Designing a minibinder against the putative regulatory protein SAMN05421659_106152

An exposed β-strand poses a mixed chemical problem: its backbone needs hydrogen-bond partners in the proper register, while the nonpolar and polar side chains around it need neighbours of suitable shape and character. The putative regulatory protein SAMN05421659_106152, from Eubacteriales, presents such a site. All structures and outcomes here are computational predictions, and none has been tested at the bench.

The target sequence, which may be one domain of the protein: MTQLINIGFGNIVNSDKIVAIIAPDSAPAKRLVQNSKETGNVVDATQGRRTRAVIITDSAHVILSALLPETISGRYKGEDNE

The starting minibinder, 69 residues long: GSKYLLIILRDKDGKYYLYIFAPNRVFSAELKSLEDLKRFIRENEPELRKYMSKSDIENLIRTFAREVQ

In the starting model, the binder's first strand pairs with the target, joining the backbones of binder Leu6 and Ile8 to those of target Asn14 and Ile12. The binder's N-terminal loop meets target Asp16 and Lys17, and its second helix lies along the target's N-terminus. Each candidate is made from the incumbent, the best design so far, and compared with it. All substitutions are in the binder, and target residues are always labelled as such.

1. With Leu6Ile/Val68Leu, the modelled interface deteriorates sharply. Ile6 keeps the hydrogen bonds to target Asn14, but its side chain rests against target Leu4, whereas the leucine lies against target Asn14. Position 68, in the second helix, makes no lasting contact in either form. Branching at the β-carbon may fit poorly at position 6, although the two substitutions cannot be separated.

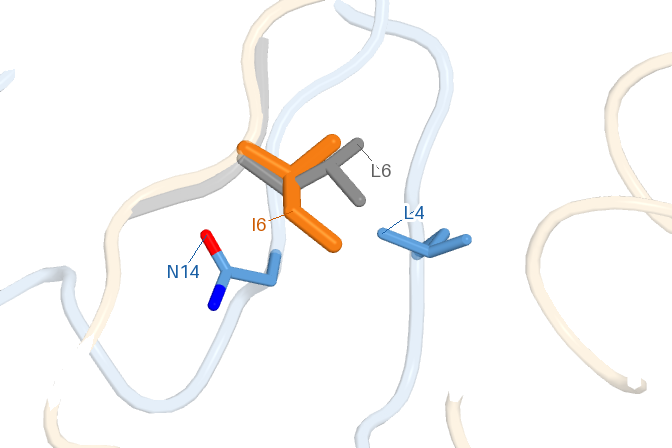
Leu6Ile beside target Leu4 and Asn14, with the old side chain in gray, the new one in orange and target residues in blue. Throughout, dashed lines are the polar contacts of just the one model drawn; only those that persist from model to model count as bonds in the text.

2. The Tyr4Leu/Leu6Gln candidate is expected to be a weaker binder. Loop residue 4 and strand residue 6 both keep their contacts with target Asn14. The differences lie elsewhere: Ser2 loses a hydrogen bond to target Asp16, and Lys12 loses its bond to the backbone of target Gln47, while Asp56 gains one to target Thr2. This suggests a looser hold at both ends of the binder's first strand.

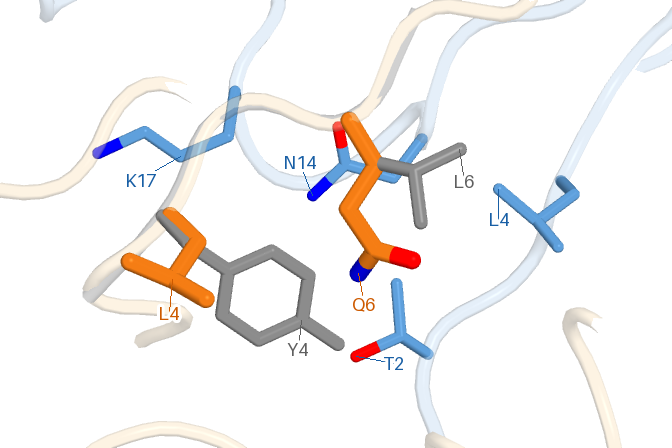
Tyr4Leu/Leu6Gln with target Thr2, Leu4, Asn14 and Lys17.

3. Ser2Glu/Asp11Arg is expected to hurt badly. In the incumbent, Ser2 hydrogen-bonds to target Asp16 and Lys17, while Asp11, at the far end of the first strand, only grazes target Gln47. The candidate cannot be placed reliably on the target, so its contacts are unknown. One plausible problem is that glutamate replaces a small hydroxyl partner of target Asp16 with a like charge.

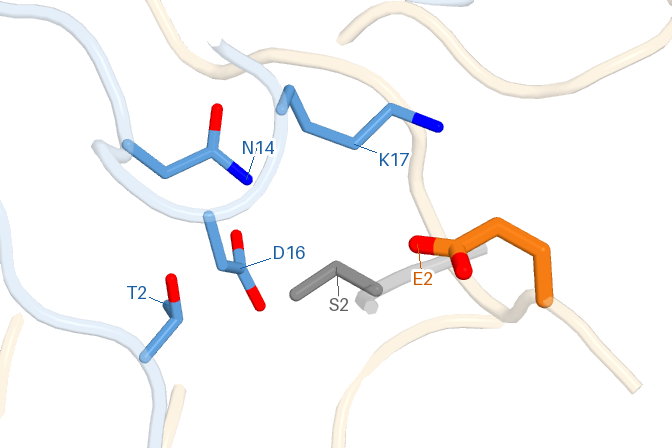
Ser2Glu, laid onto the incumbent's pose, with target Thr2, Asn14, Asp16 and Lys17.

4. Leu6Thr/Leu9Tyr is expected to give a much weaker binder. Leu9 nestles against target Asn11, Val43 and Ala45, whereas Tyr9 only skims that area, perhaps because its ring is too large. Thr6 keeps the strand pairing but shifts its packing to target Leu4, as the similarly branched isoleucine does. Ile7 also loses target Ile63, and Lys12 loses its bond to target Gln47. New bonds from Tyr4 and Asp56 to target Thr2 apparently do not compensate.

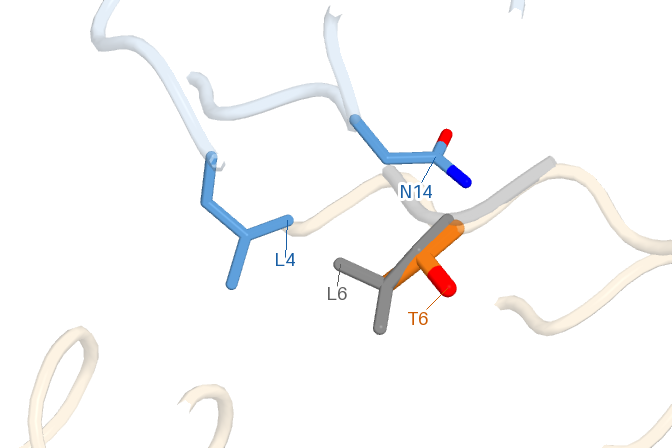
Leu6Thr with target Leu4 and Asn14.

5. On introducing Ile7His/Ile8Val, the modelled interface deteriorates severely. The incumbent's Ile7 sits on a nonpolar patch formed by target Val43 and Ile63, and Ile8 lies against target Ile12. No dependable binding mode emerges for the candidate. Histidine would bring polar atoms to that patch and valine would offer less packing surface, so either could contribute.

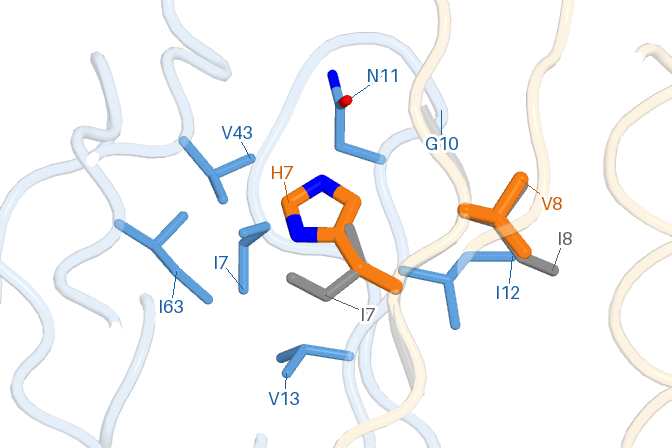
Ile7His/Ile8Val among target residues including Ile12, Val13, Val43 and Ile63.

6. Tyr4Leu/Ser55Pro is expected to hurt. Leu4 retains the backbone hydrogen bond to target Asn14, and position 55, in the second helix, stays in marginal contact with target Met1. Ser2 loses a hydrogen bond to target Asp16, as in candidate 2. Since both carry Tyr4Leu, the tyrosine may help position the N-terminal loop, though proline could also disturb the helix.

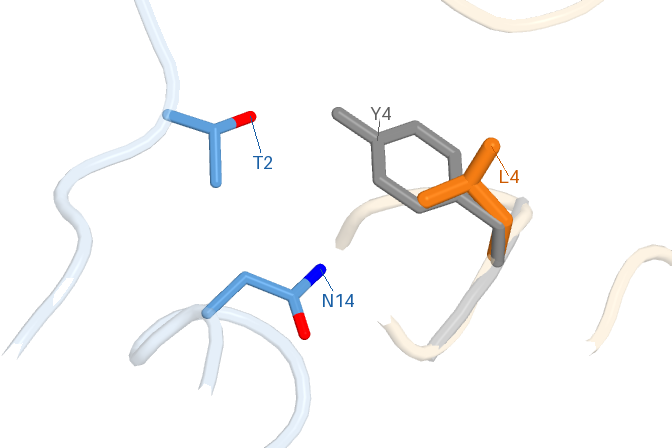
Tyr4Leu with target Thr2 and Asn14.

7. A design carrying Leu5Met/Lys12Leu is expected to be a weaker binder. In the first strand, Met5 still meets target Lys17 and Thr57 but trades target His61 for Val13, and nearby Ile7 loses touch with target Ile63. In the following loop, Leu12 remains against target Gln47 but lacks the amino group with which lysine bonds to that residue's backbone. Both the altered packing and the missing bond may matter, despite a new bond from Tyr4 to target Thr2.

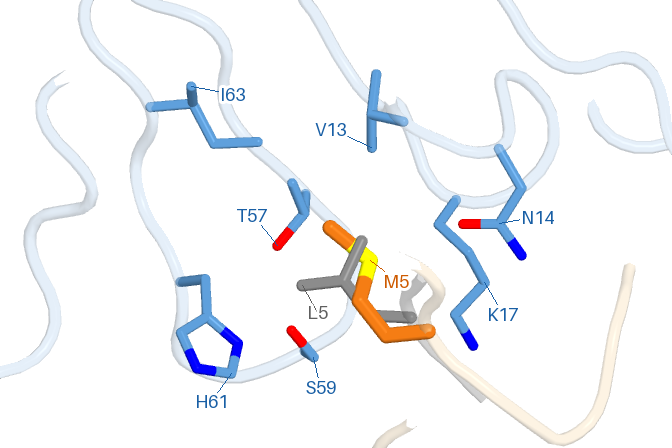
Leu5Met among target residues including Val13, Lys17, Thr57 and His61.

8. With Leu5Met/Ile7Lys, the design is expected to be a far weaker binder. The incumbent uses Leu5 to cover target Lys17, Thr57 and His61, and Ile7 to cover target Val43 and Ile63, but the candidate's placement is too uncertain for comparison. Burying a charged lysine on nonpolar side chains is likely to be costly, an inference that agrees with the result for histidine at position 7.

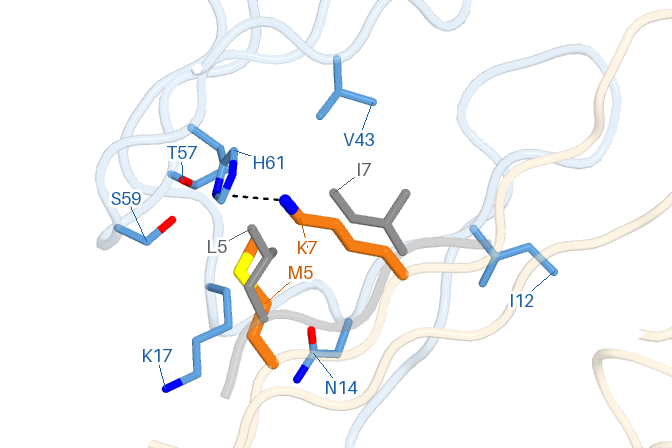
Leu5Met/Ile7Lys among target residues including Lys17, Val43, Thr57 and His61.

9. Leu6Tyr/Ile7Val is expected to hurt considerably. Both positions lie in the middle of the paired strand, where Leu6 meets target Asn14 and Ile7 meets target Val43 and Ile63. The model finds no trustworthy arrangement for the new complex. Tyrosine may crowd its neighbours, or valine may be too short to cover the nonpolar patch, but there are no contacts to decide between these ideas.

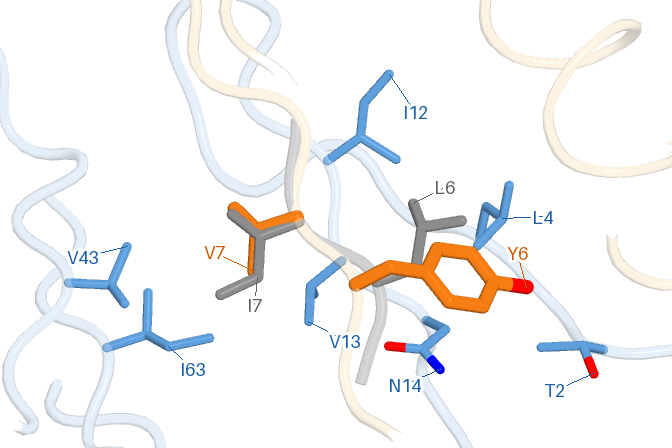
Leu6Tyr/Ile7Val among target residues including Leu4, Asn14, Val43 and Ile63.

10. Under Ser2Glu/Leu5Thr, the modelled interface deteriorates greatly. Ser2 and Leu5 both touch target Lys17 in the incumbent, while the candidate has no well-defined position on the target. The same uncertainty follows Ser2Glu in candidate 3, consistent with repulsion from target Asp16. Threonine, shorter and more polar than leucine, may also struggle to span target Lys17, Thr57 and His61.

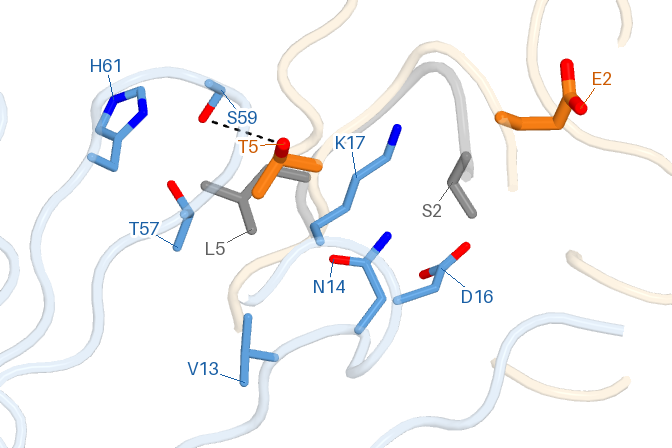
Ser2Glu/Leu5Thr among target residues including Asp16, Lys17, Thr57 and His61.

11. The Ser55Phe/Thr63Ile candidate is expected to be a weaker binder. Both substitutions add nonpolar surface to the second helix. Phe55 makes fuller contact with target Met1 than serine does, but Asn59 loses its own packing there, and binder Ile63 touches target Leu4 just as threonine does. The added bulk seems to exchange one contact for another, which does not fully explain the decline.

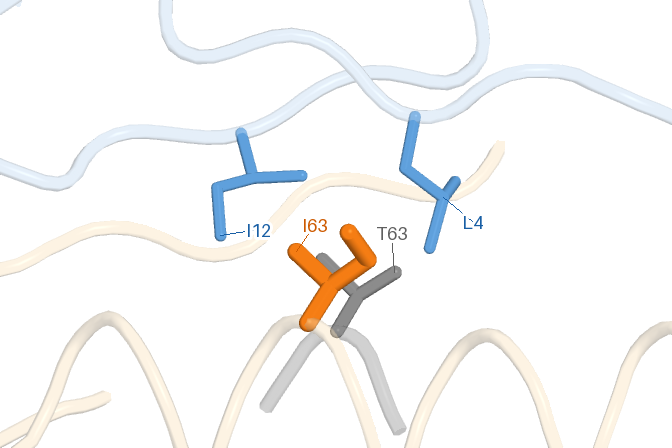
Thr63Ile with target Leu4 and Ile12.

12. Tyr4Trp/Asp56Glu is expected to hurt a great deal. Trp4 keeps its backbone bond and adds packing against target Thr2 and Asn14, and Leu6 now reaches target Leu4. In the helix, Glu56 bonds to target Thr2 but no longer to its backbone, and Asn59 comes away from target Met1. The larger side chains may displace the target's N-terminus, although these modest changes leave the size of the loss unexplained.

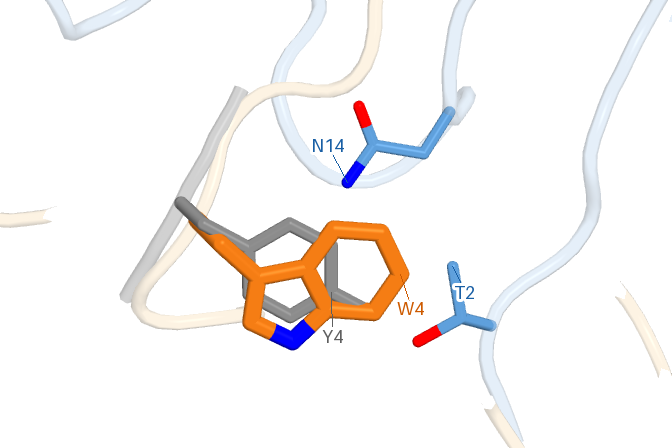
Tyr4Trp with target Thr2 and Asn14.

13. With Gly1Ser/Ile8Leu, the modelled interface improves. Ser1 rests against target Asp16, which glycine hardly reaches. Leu8 preserves both the backbone pairing and the side-chain contact with target Ile12. The gain could come from the added terminal contact or from a better fit of leucine, which has isoleucine's size and nonpolar character but branches farther from the backbone. Both substitutions are carried forward in the new incumbent.

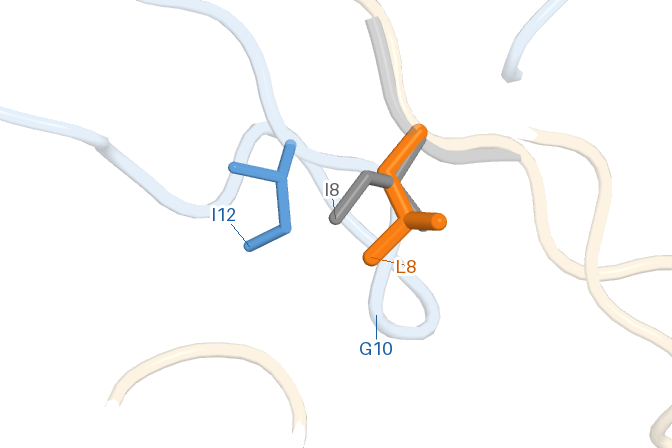
Ile8Leu with target Gly10 and Ile12.

14. Phe21Tyr/Asn24Asp is expected to give a stronger binder. In the second strand, Tyr21 lies against target His61 as phenylalanine does, with no hydrogen bond to the target seen for its hydroxyl. Loop position 24 has no persistent target contact before or after. The contacts therefore do not explain the gain, though a more polar ring may suit the histidine's surroundings. This candidate becomes the incumbent.

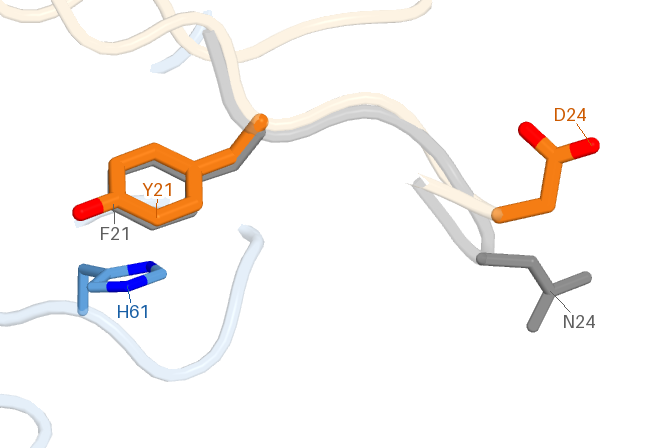
Phe21Tyr/Asn24Asp with target His61.

15. Tyr16Phe/Val68Ala is expected to help. Position 16, in the second strand, just brushes target Gly10 with or without its hydroxyl, and position 68 still has no stable partner on the target. Any benefit is probably indirect, perhaps through alanine's greater preference for helices or through packing within the binder. Both substitutions join the incumbent.

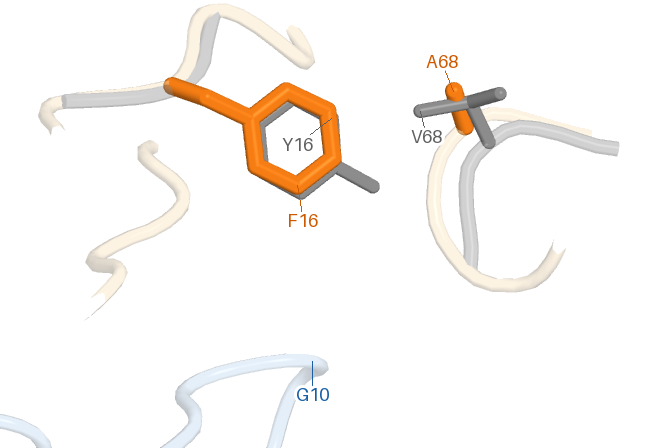
Tyr16Phe/Val68Ala with target Gly10.

16. After Leu6Val/Arg10Met, the modelled interface deteriorates markedly. Val6 keeps the hydrogen bonds to target Asn14. Farther along the strand, Met10 keeps the backbone bonds to target Asn11 and Gln47 but loses arginine's packing against target Gly10. That loss may matter, as may the removal of the charge. Valine also shares the β-branching of isoleucine and threonine, which accompany large declines at position 6, although none is tested alone.

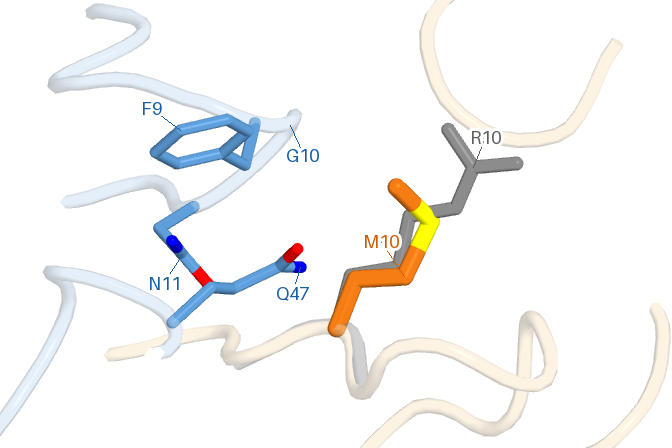
Arg10Met with target Phe9, Gly10, Asn11 and Gln47.

The best design overall is candidate 15, which carries Gly1Ser/Ile8Leu/Tyr16Phe/Phe21Tyr/Asn24Asp/Val68Ala. Its interface is modelled with confidence, and it is expected to be a much stronger binder than the starting design.

Its sequence: SSKYLLILLRDKDGKFYLYIYAPDRVFSAELKSLEDLKRFIRENEPELRKYMSKSDIENLIRTFAREAQ

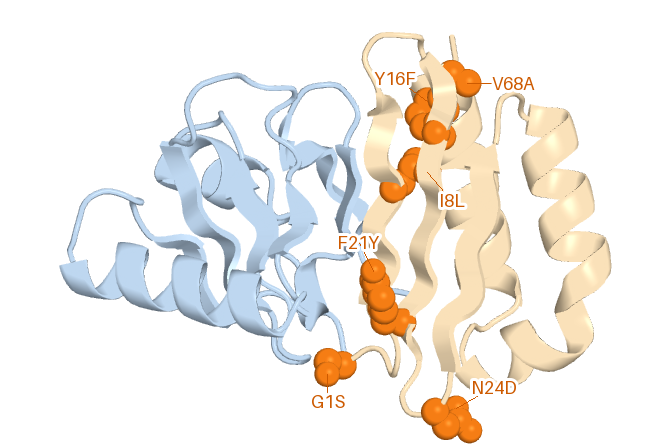
The final complex, with the target in pale blue, the binder in pale orange and the side chains that differ from the start as orange spheres.

Against this target, the predictions favor a binder strand whose backbone pairs with target Ile12 and Asn14 and whose side chains are aliphatic and closely fitted. Leu5 covers target Lys17, Thr57 and His61, Ile7 covers target Val43 and Ile63, Leu8 meets target Ile12, and Leu9 meets target Asn11, Val43 and Ala45, with leucine also preferred at position 6. Around that strand they favor small polar residues at positions 1 and 2 beside target Asp16, along with Tyr4, Arg10 and a tyrosine at position 21 against target His61. Asp56, Asn59 and Thr63 hold the helix along the target's N-terminal stretch.

Because the substitutions come in pairs, advice on any single position is an inference. With that caution, the predictions argue against glutamate at position 2, leucine or tryptophan at 4, methionine or threonine at 5, β-branched or aromatic residues at 6, polar or shorter residues at 7, and a bulky ring at 9. Intact backbone pairing is not enough by itself, and the favored designs keep the existing strand contacts largely in place while making small changes of shape and polarity.